The target was an FCP1 homology domain-containing protein from Candidatus Roizmanbacteria, and the sequence used may be a single domain of it. The binder was a minibinder of 64 residues. Mutations were tried in turn, each design built on the best design so far.

Target sequence: MKRRPIRVGFDLDGVILYNPARLARRPIRTFKHFFFPRIESRFHIPHRTWEKVLWHLFHLSSFRISPGFWLIKGLSDVGLIEPYVITARYSFLRQDYHRWIRRLHISEDFHGHFMNEKDEQPHEFKERMIKELKLDIFVEDNLDIVRHLRKTTPSHIVWVYNLFDFFVHDDHRYPDLKKAVEYISRYAKTHR

Starting binder sequence: MSFKEEIFEDQFEQFGELFKTILKILENGDDDDDGETKEIAKDVLIILALQYLDFLEYFKKNSQ

This is the structural model for those sequences.
Amino acid sequence: MKRRPIRVGFDLDGVILYNPARLARRPIRTFKHFFFPRIESRFHIPHRTWEKVLWHLFHLSSFRISPGFWLIKGLSDVGLIEPYVITARYSFLRQDYHRWIRRLHISEDFHGHFMNEKDEQPHEFKERMIKELKLDIFVEDNLDIVRHLRKTTPSHIVWVYNLFDFFVHDDHRYPDLKKAVEYISRYAKTHR
Amino acid sequence: MSFKEEIFEDQFEQFGELFKTILKILENGDDDDDGETKEIAKDVLIILALQYLDFLEYFKKNSQ
């Protein structure tokens, strides 16, 4: 009876899809006074046209698919995991989100996929989805969100770090999705 | 259409729409109550161009 699949949620941007970060970050420092300080744990929700262009661009530039993505289906097929995609992408990015879901066959190969349709705060949306789906593991790239979810959910939060945060120590951090999925495979074989 | 060609065409179309949008802001920024919009749009255009060049280089290198 302890052999049910492990329910695993995966973020889309920064986890399944990635950008080697360098080009996207430099101009953001120029605009930091237009956004809330990240230390206050509130995320900016774009409303001006130029803000939406910038947000769309950040997601559009994350078009590289992690090699680890292709391992998830195999783990699902053998009954080790039930994979979900959970993204806090705001509603104005819905069309691009659906293009990725179709292109990657996520409707066929994953147990579910969910986007932030109501434009909630990213950390609050992900917290709610983790709790509603009763996820055992959630894979996330944003350190602020990782820290929030570890405080507010019983789920095992796995961090896929980027070039800006690689120096931050964490017991469950990985450099890419492939390493995270390999860990999840080992976890699923010993936990349930 | 191949998997890579589908990604290229979808992303290319969206880059084009973003360029059109930001260029309109640069042209019409005088209608903004906040005089910073044109300077912000210039910075967004720079980011857009850099990401677009990265996109083109990736598909040039990884297509064929």

The site on the target is largely helical. Its greasy part is formed by Phe31, Trp50, Val53, Leu54, Leu57 and Leu60, with Phe63 and Ile65 in a neighbouring loop. Along one edge lies a basic strip, Arg99, Arg102 and Arg103, with Trp100 among them and the acidic Asp96 nearby. The binder covered this surface with two helices. Helix 1 ran over Leu57, Leu60 and the arginines, helix 2 over Phe31, Leu57 and Phe63, and the loop between them lay near the target's Arg48 and Thr49. All structures and effects described here were computed by a prediction model, not measured, and real binding may differ.

## Leu18His

Leu18 sat in helix 1 of the binder, where it packed against the target's Val53, His56 and Leu57. The mutation replaced this aliphatic side chain with a polar, aromatic one.

The mutation was predicted to destabilize the complex strongly, and the starting design was kept. His18 still touched Val53 and His56 but lost Leu57, and the nearby Gln14 gave up its hydrogen bond to His56. A likely reason is that imidazole, being polar, is a poorer partner than leucine for a largely greasy patch.

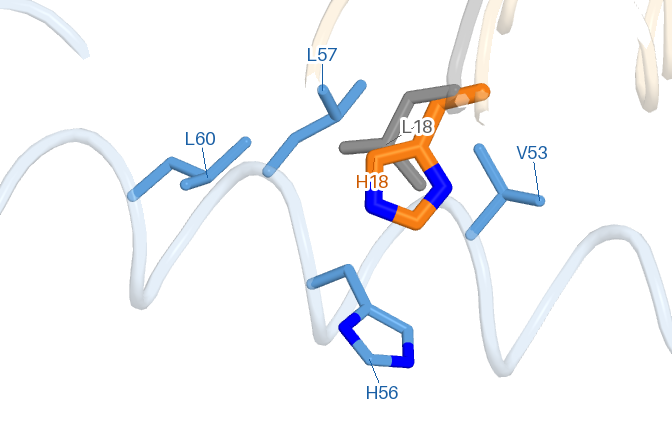
Close-up of Leu18His, with the old side chain in gray, the new one in orange and the target's Val53, His56, Leu57 and Leu60 in blue. In every panel, a dashed line is a polar contact in that particular model; the description keeps to bonds found in a majority of the models.

## Gln14Thr

Gln14, one turn earlier in helix 1, hydrogen-bonded to the target's His56 and Asp96 and also packed on Leu60. Threonine kept a polar group there but on a shorter side chain.

This design, too, was predicted to destabilize the complex by a large margin, and the mutation was dropped. Thr14 stayed in contact with His56 and Leu60 and formed a hydrogen bond to Arg99, but both of the glutamine's hydrogen bonds were gone. The shorter side chain probably could not serve the same set of partners.

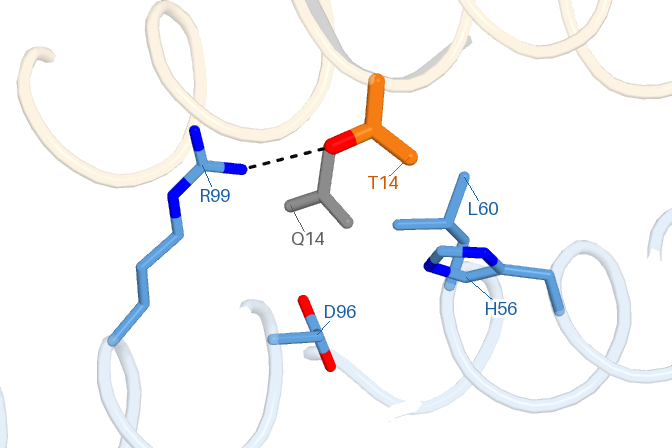
Close-up of Gln14Thr beside the target's His56, Leu60, Asp96 and Arg99.

## Gln11Phe, Phe15Lys and Tyr58Trp

Three mutations were combined. Gln11 hydrogen-bonded to the backbone of the target's Leu60 and packed on Leu60 and Phe63. Phe15 packed on Leu57 and Leu60, while Tyr58, in helix 2, lay against Phe63 and Arg64.

Together they were predicted to destabilize the complex severely, and none was carried forward. The model could not place this binder reliably, so no new contacts can be described. A charged lysine facing two leucines is a plausible contributor, but the three effects cannot be separated.

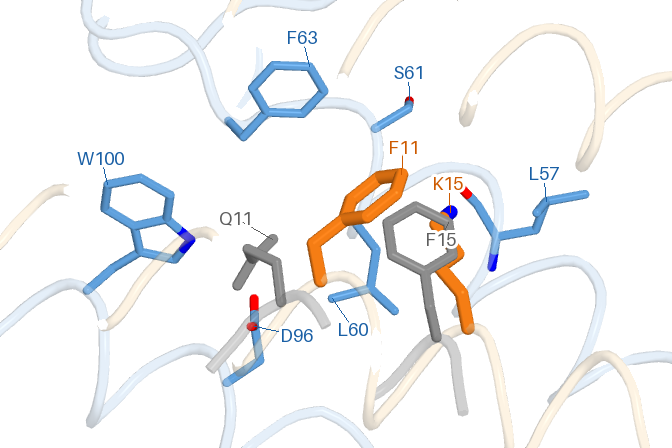
Close-up of Gln11Phe and Phe15Lys near the target's Leu57, Leu60, Ser61, Phe63, Asp96 and Trp100.

## Val44Ile

Val44 was in helix 2, facing the target's Phe31, Trp50 and Val53 but making only marginal contact with them. Isoleucine is larger by one carbon and equally nonpolar.

The mutation was predicted to stabilize the complex, a clear gain, and Val44Ile became part of the best design so far. Ile44 packed on Trp50 and Leu54. The added bulk probably filled space that valine had left loosely occupied.

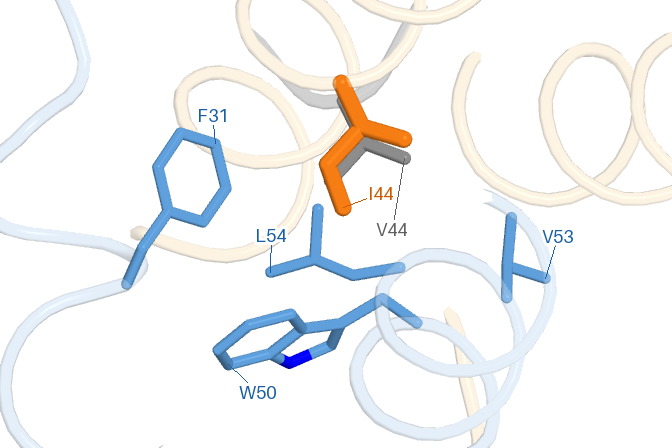
Close-up of Val44Ile against the target's Phe31, Trp50, Val53 and Leu54.

## Leu18Met, Ile25Thr and Asp30Tyr

Leu18 again faced Val53, His56 and Leu57 of the target. Ile25, near the end of helix 1, packed on Thr49 and Trp50, and Asp30, in the loop, formed a salt bridge with Arg48.

The combination was predicted to destabilize the complex, and the Val44Ile design was retained. Met18 kept His56 and Leu57 but not Val53, and Thr25 lost its steady contacts. Tyr30 packed on Thr49 and Trp50 at the cost of the salt bridge. The smaller, more polar threonine may have weakened the packing near Trp50, although the harm cannot be assigned to one mutation.

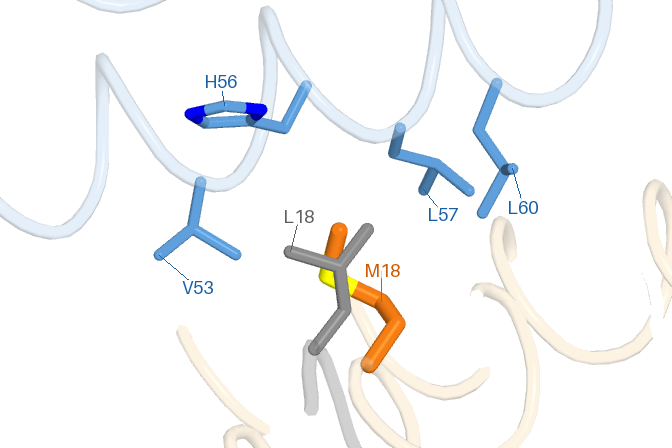
Close-up of Leu18Met with the target's Val53, His56, Leu57 and Leu60.

## Gln11Ile, Thr21Ile and Asp30Phe

Gln11 still held the backbone of the target's Leu60, Thr21 packed on Val53, and Asp30 paired with Arg48. All three mutations brought in nonpolar side chains.

The design was predicted to destabilize the complex strongly, and the three mutations were discarded. Ile11 turned to Trp100, and Ile21 had no lasting contact. Phe30 packed on Thr49 and Trp50 but could not replace the salt bridge. Added greasiness therefore did not pay here, perhaps because polar links to the target were lost.

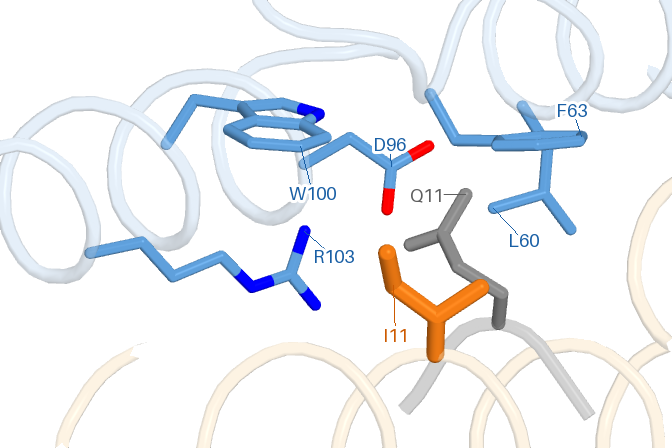
Close-up of Gln11Ile near the target's Leu60, Phe63, Asp96, Trp100 and Arg103.

## Phe3Leu, Asp10Glu and Thr37Ser

Phe3, at the start of helix 1, packed on the target's Ile65, Trp70, Arg103 and Leu104. Asp10 packed on Arg99 and formed a salt bridge with Arg103, and Thr37, in helix 2, hydrogen-bonded to Arg48.

Together these mutations were predicted to stabilize the complex, again a clear gain, and all three joined Val44Ile in the best design so far. Leu3 retained Trp70 and Arg103. Glu10 kept its contact with Arg99 and now bridged both Arg102 and Arg103, while Ser37 lost the bond to Arg48. Gln14 exchanged its bonds to His56 and Asp96 for packing on Arg99, so those bonds were not indispensable. The longer acid's reach to a second arginine may have helped, but the combination does not prove it.

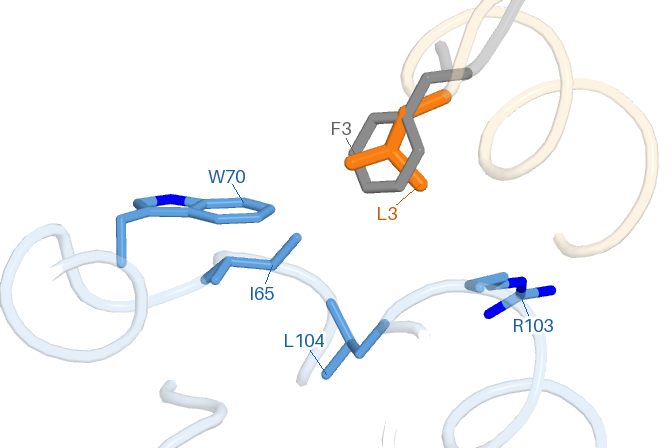
Close-up of Phe3Leu against the target's Ile65, Trp70, Arg103 and Leu104.

## Gln14Ser, Leu50Ile and Phe55Glu

In this background Gln14 packed on the target's Leu60 and Arg99. Leu50 touched Leu23, and Phe55 lay on Phe63, both from helix 2.

The triple mutant was predicted to destabilize the complex greatly and was rejected. Its placement was too uncertain for contacts to be read. Putting a negative charge where one aromatic ring had met another is a reasonable suspect, but no mutation was tested alone.

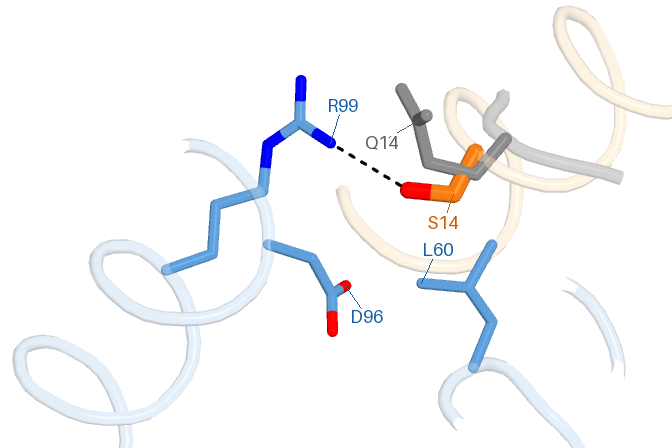
Close-up of Gln14Ser near the target's Leu60, Asp96 and Arg99.

## Phe59Ile

Phe59, close to the end of helix 2, packed on the target's Phe63. Isoleucine kept the nonpolar character but not the ring.

This single mutation was predicted to destabilize the complex by a wide margin, so Phe59 stayed. Ile59 made no steady contact with the target, and Gln11 lost its hydrogen bond to Arg103. New hydrogen bonds from Gln14 and Gln51 did not compensate. The broad, flat ring was probably what suited Phe63.

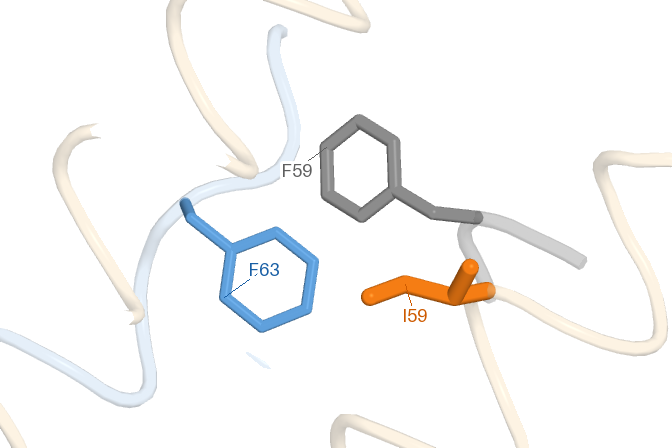
Close-up of Phe59Ile beside the target's Phe63.

## Ile47Lys

Ile47, in the middle of helix 2, packed on the target's Phe31 and Leu57. Lysine put a positive charge at the end of a long, flexible chain.

The mutation was predicted to leave the stability of the complex about unchanged, and Ile47 was kept. Lys47 made only weak contact with Arg26 and Leu57, and some neighbouring packing was lost. The contacts do not explain why this cost so little.

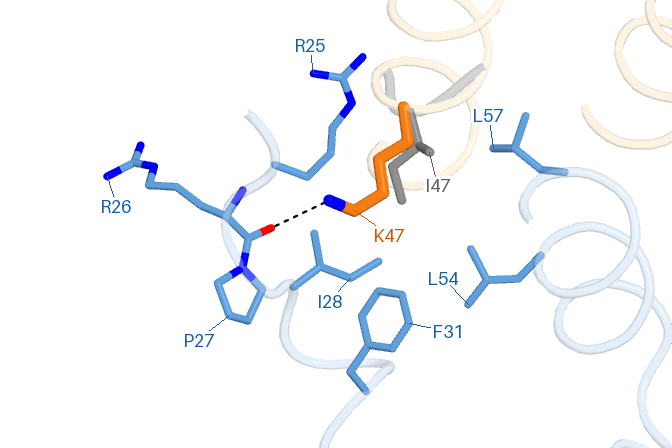
Close-up of Ile47Lys among the target's Arg25, Arg26, Pro27, Ile28, Phe31, Leu54 and Leu57.

## Ile7Val, Glu10Asp and Ile47Leu

Ile7 packed on the target's Trp100, Glu10 bridged Arg102 and Arg103, and Ile47 covered Phe31 and Leu57. Each mutation was conservative in character.

As a group they were predicted to destabilize the complex, and none was adopted. Val7 touched Trp100 and Arg103, while Leu47 kept only Leu57. Asp10 paired with Arg99 and Arg103 but lost Arg102, and it sat close to the like-charged Asp96. That repulsion may have contributed, though the design does not isolate it.

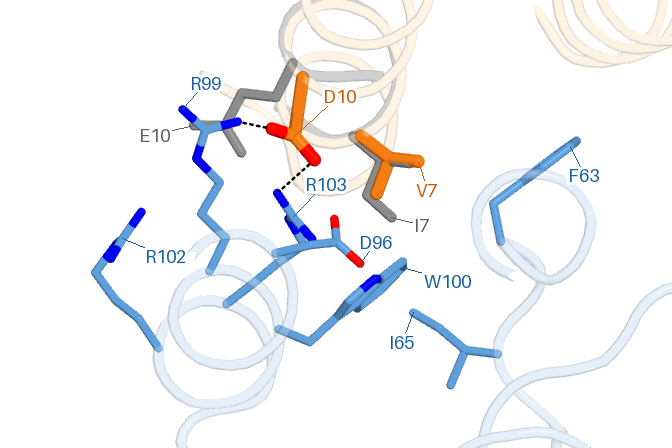
Close-up of Glu10Asp and Ile7Val near the target's Phe63, Ile65, Asp96, Arg99, Trp100, Arg102 and Arg103.

## Leu18His, Asp43Thr and Asp54Trp

Leu18 now packed on the target's His56 and Leu57. In helix 2, Asp43 rested on Phe31 and Asp54 formed a salt bridge with Arg64.

The set was predicted to destabilize the complex severely and was abandoned. No dependable arrangement emerged from which to read contacts. Leu18His had been strongly unfavorable alone in the starting design, so it probably accounts for part of the loss; the shares of the other two are unknown.

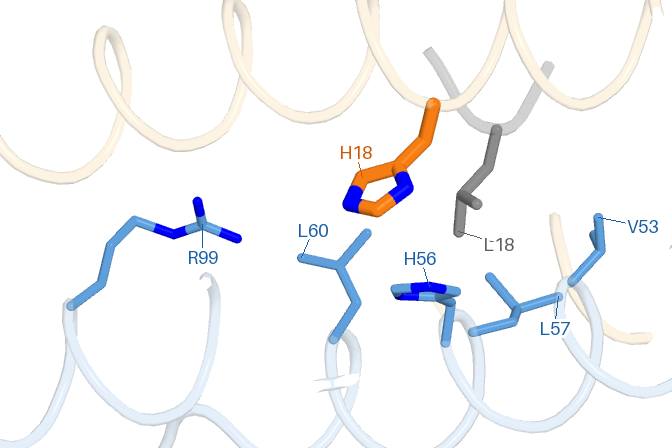
Close-up of Leu18His, with the variant laid onto the earlier design's pose, near the target's Val53, His56, Leu57, Leu60 and Arg99.

## Ile47Ala, Asp54Pro and Phe55Ile

Ile47 packed on the target's Phe31 and Leu57, Asp54 paired with Arg64, and Phe55 lay against Phe63.

The three mutations were predicted to destabilize the complex strongly, and the best design so far was unchanged. Ala47 barely reached its former partners, Pro54 and Ile55 made no lasting contacts, and Phe59 also lost Phe63. Proline tends to disrupt helices, which may have disturbed this end of helix 2, but the individual contributions remain unresolved.

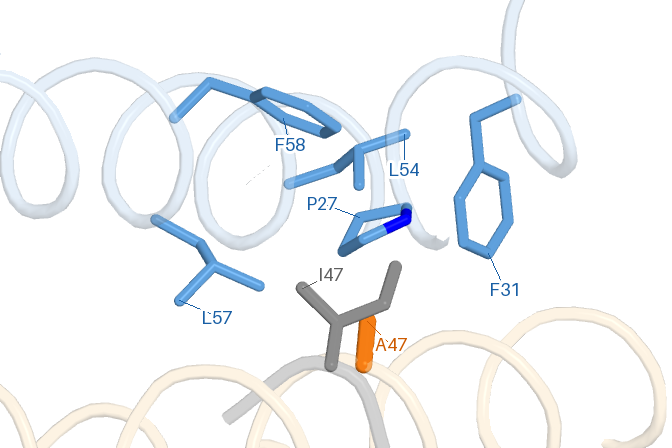
Close-up of Ile47Ala near the target's Pro27, Phe31, Leu54, Leu57 and Phe58.

## Leu3Asp

Leu3 packed on the target's Trp70 and Arg103. Aspartate introduced a negative charge near that arginine.

Alone, the mutation was predicted to destabilize the complex greatly, and Leu3 was retained. Asp3 gained no steady contact, not even with Arg103, and Glu10 ceased packing on Arg99. The likeliest cause is the loss of a nonpolar side chain beside Trp70.

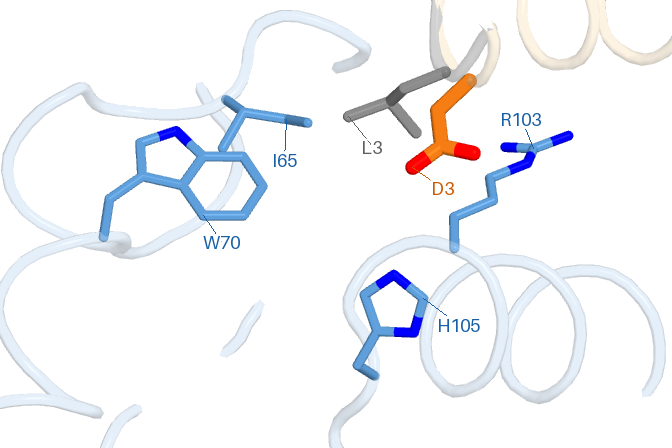
Close-up of Leu3Asp near the target's Ile65, Trp70, Arg103 and His105.

## Glu10Asp, Asp31Asn and Gln51Trp

Glu10 bridged the target's Arg102 and Arg103, and Asp31, in the loop, hydrogen-bonded to Thr49. Gln51 packed on Leu23, Leu57 and Ser61 and hydrogen-bonded to Ser61.

The combination was predicted to destabilize the complex, so all three original residues stayed. Asp10 again lost Arg102 and lay near Asp96. Asn31 hardly met Thr49, and Trp51 kept the two leucines but lost Ser61. Fewer polar links may explain the result, without showing which mattered most.

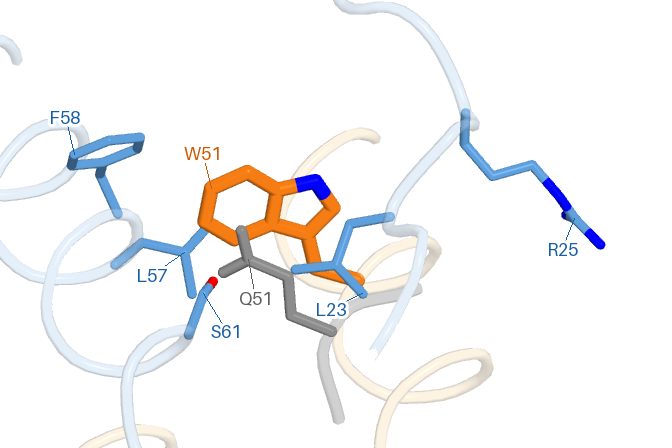
Close-up of Gln51Trp near the target's Leu23, Arg25, Leu57, Phe58 and Ser61.

## Leu18Trp, Asp30Asn and Gln51Asn

Leu18 packed on the target's His56 and Leu57. Asp30 now packed on Thr49 and Trp50 and hydrogen-bonded to Thr49 and to the backbone of both residues, while Gln51 held Leu23, Leu57 and Ser61.

This design was predicted to destabilize the complex strongly, and its mutations were not kept. Trp18 reached Val53, His56, Leu57 and Leu60, yet Asn30 lost every steady contact and the shorter Asn51 touched only Ser61. The loss of the loop's polar contacts may have outweighed the broader packing of tryptophan.

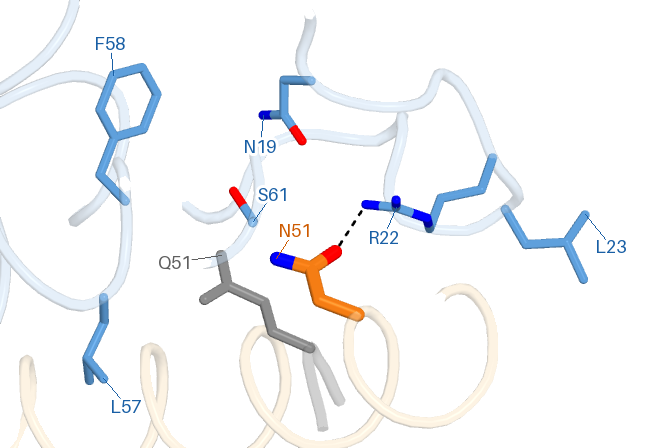
Close-up of Gln51Asn near the target's Asn19, Arg22, Leu23, Leu57, Phe58 and Ser61.

## The best design overall

The best design overall carried Phe3Leu, Asp10Glu, Thr37Ser and Val44Ile, and was predicted to stabilize the complex by a large margin relative to the start.

Final binder sequence: MSLKEEIFEEQFEQFGELFKTILKILENGDDDDDGESKEIAKDILIILALQYLDFLEYFKKNSQ

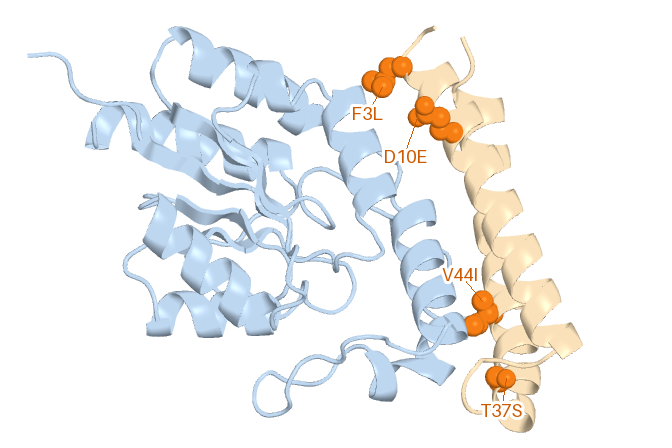
The whole final complex, with the target in pale blue, the binder in pale orange and the side chains that differ from the start as orange spheres.

## What the site asks of a binder

The predictions favor a nonpolar face on helix 1. Position 3 needs a greasy side chain near the target's Trp70, and aspartate there was strongly unfavorable. Position 18 is best left as leucine: histidine failed alone, while methionine and tryptophan appeared only in losing combinations. In helix 2, isoleucine at position 44 suits Trp50 and Leu54, and an aromatic ring at position 59 suits Phe63. Position 55 probably wants a ring as well, though its mutations were never tested alone. Position 47 is more tolerant, since lysine changed little.

The polar positions need the right length as well as the right charge. Glutamate at position 10 is favored beside Arg102 and Arg103, with the caution that aspartate was only reintroduced in company. Glutamine at position 14 outperformed threonine, and glutamine at positions 11 and 51 is the safer choice. Acidic residues at positions 30 and 31 can hold Thr49 from the loop, and Asp54 can pair with Arg64; the evidence for these three comes only from combinations. The predictions advise against placing charge on the greasy contacts near Trp70, and against giving up polar links merely to add nonpolar bulk.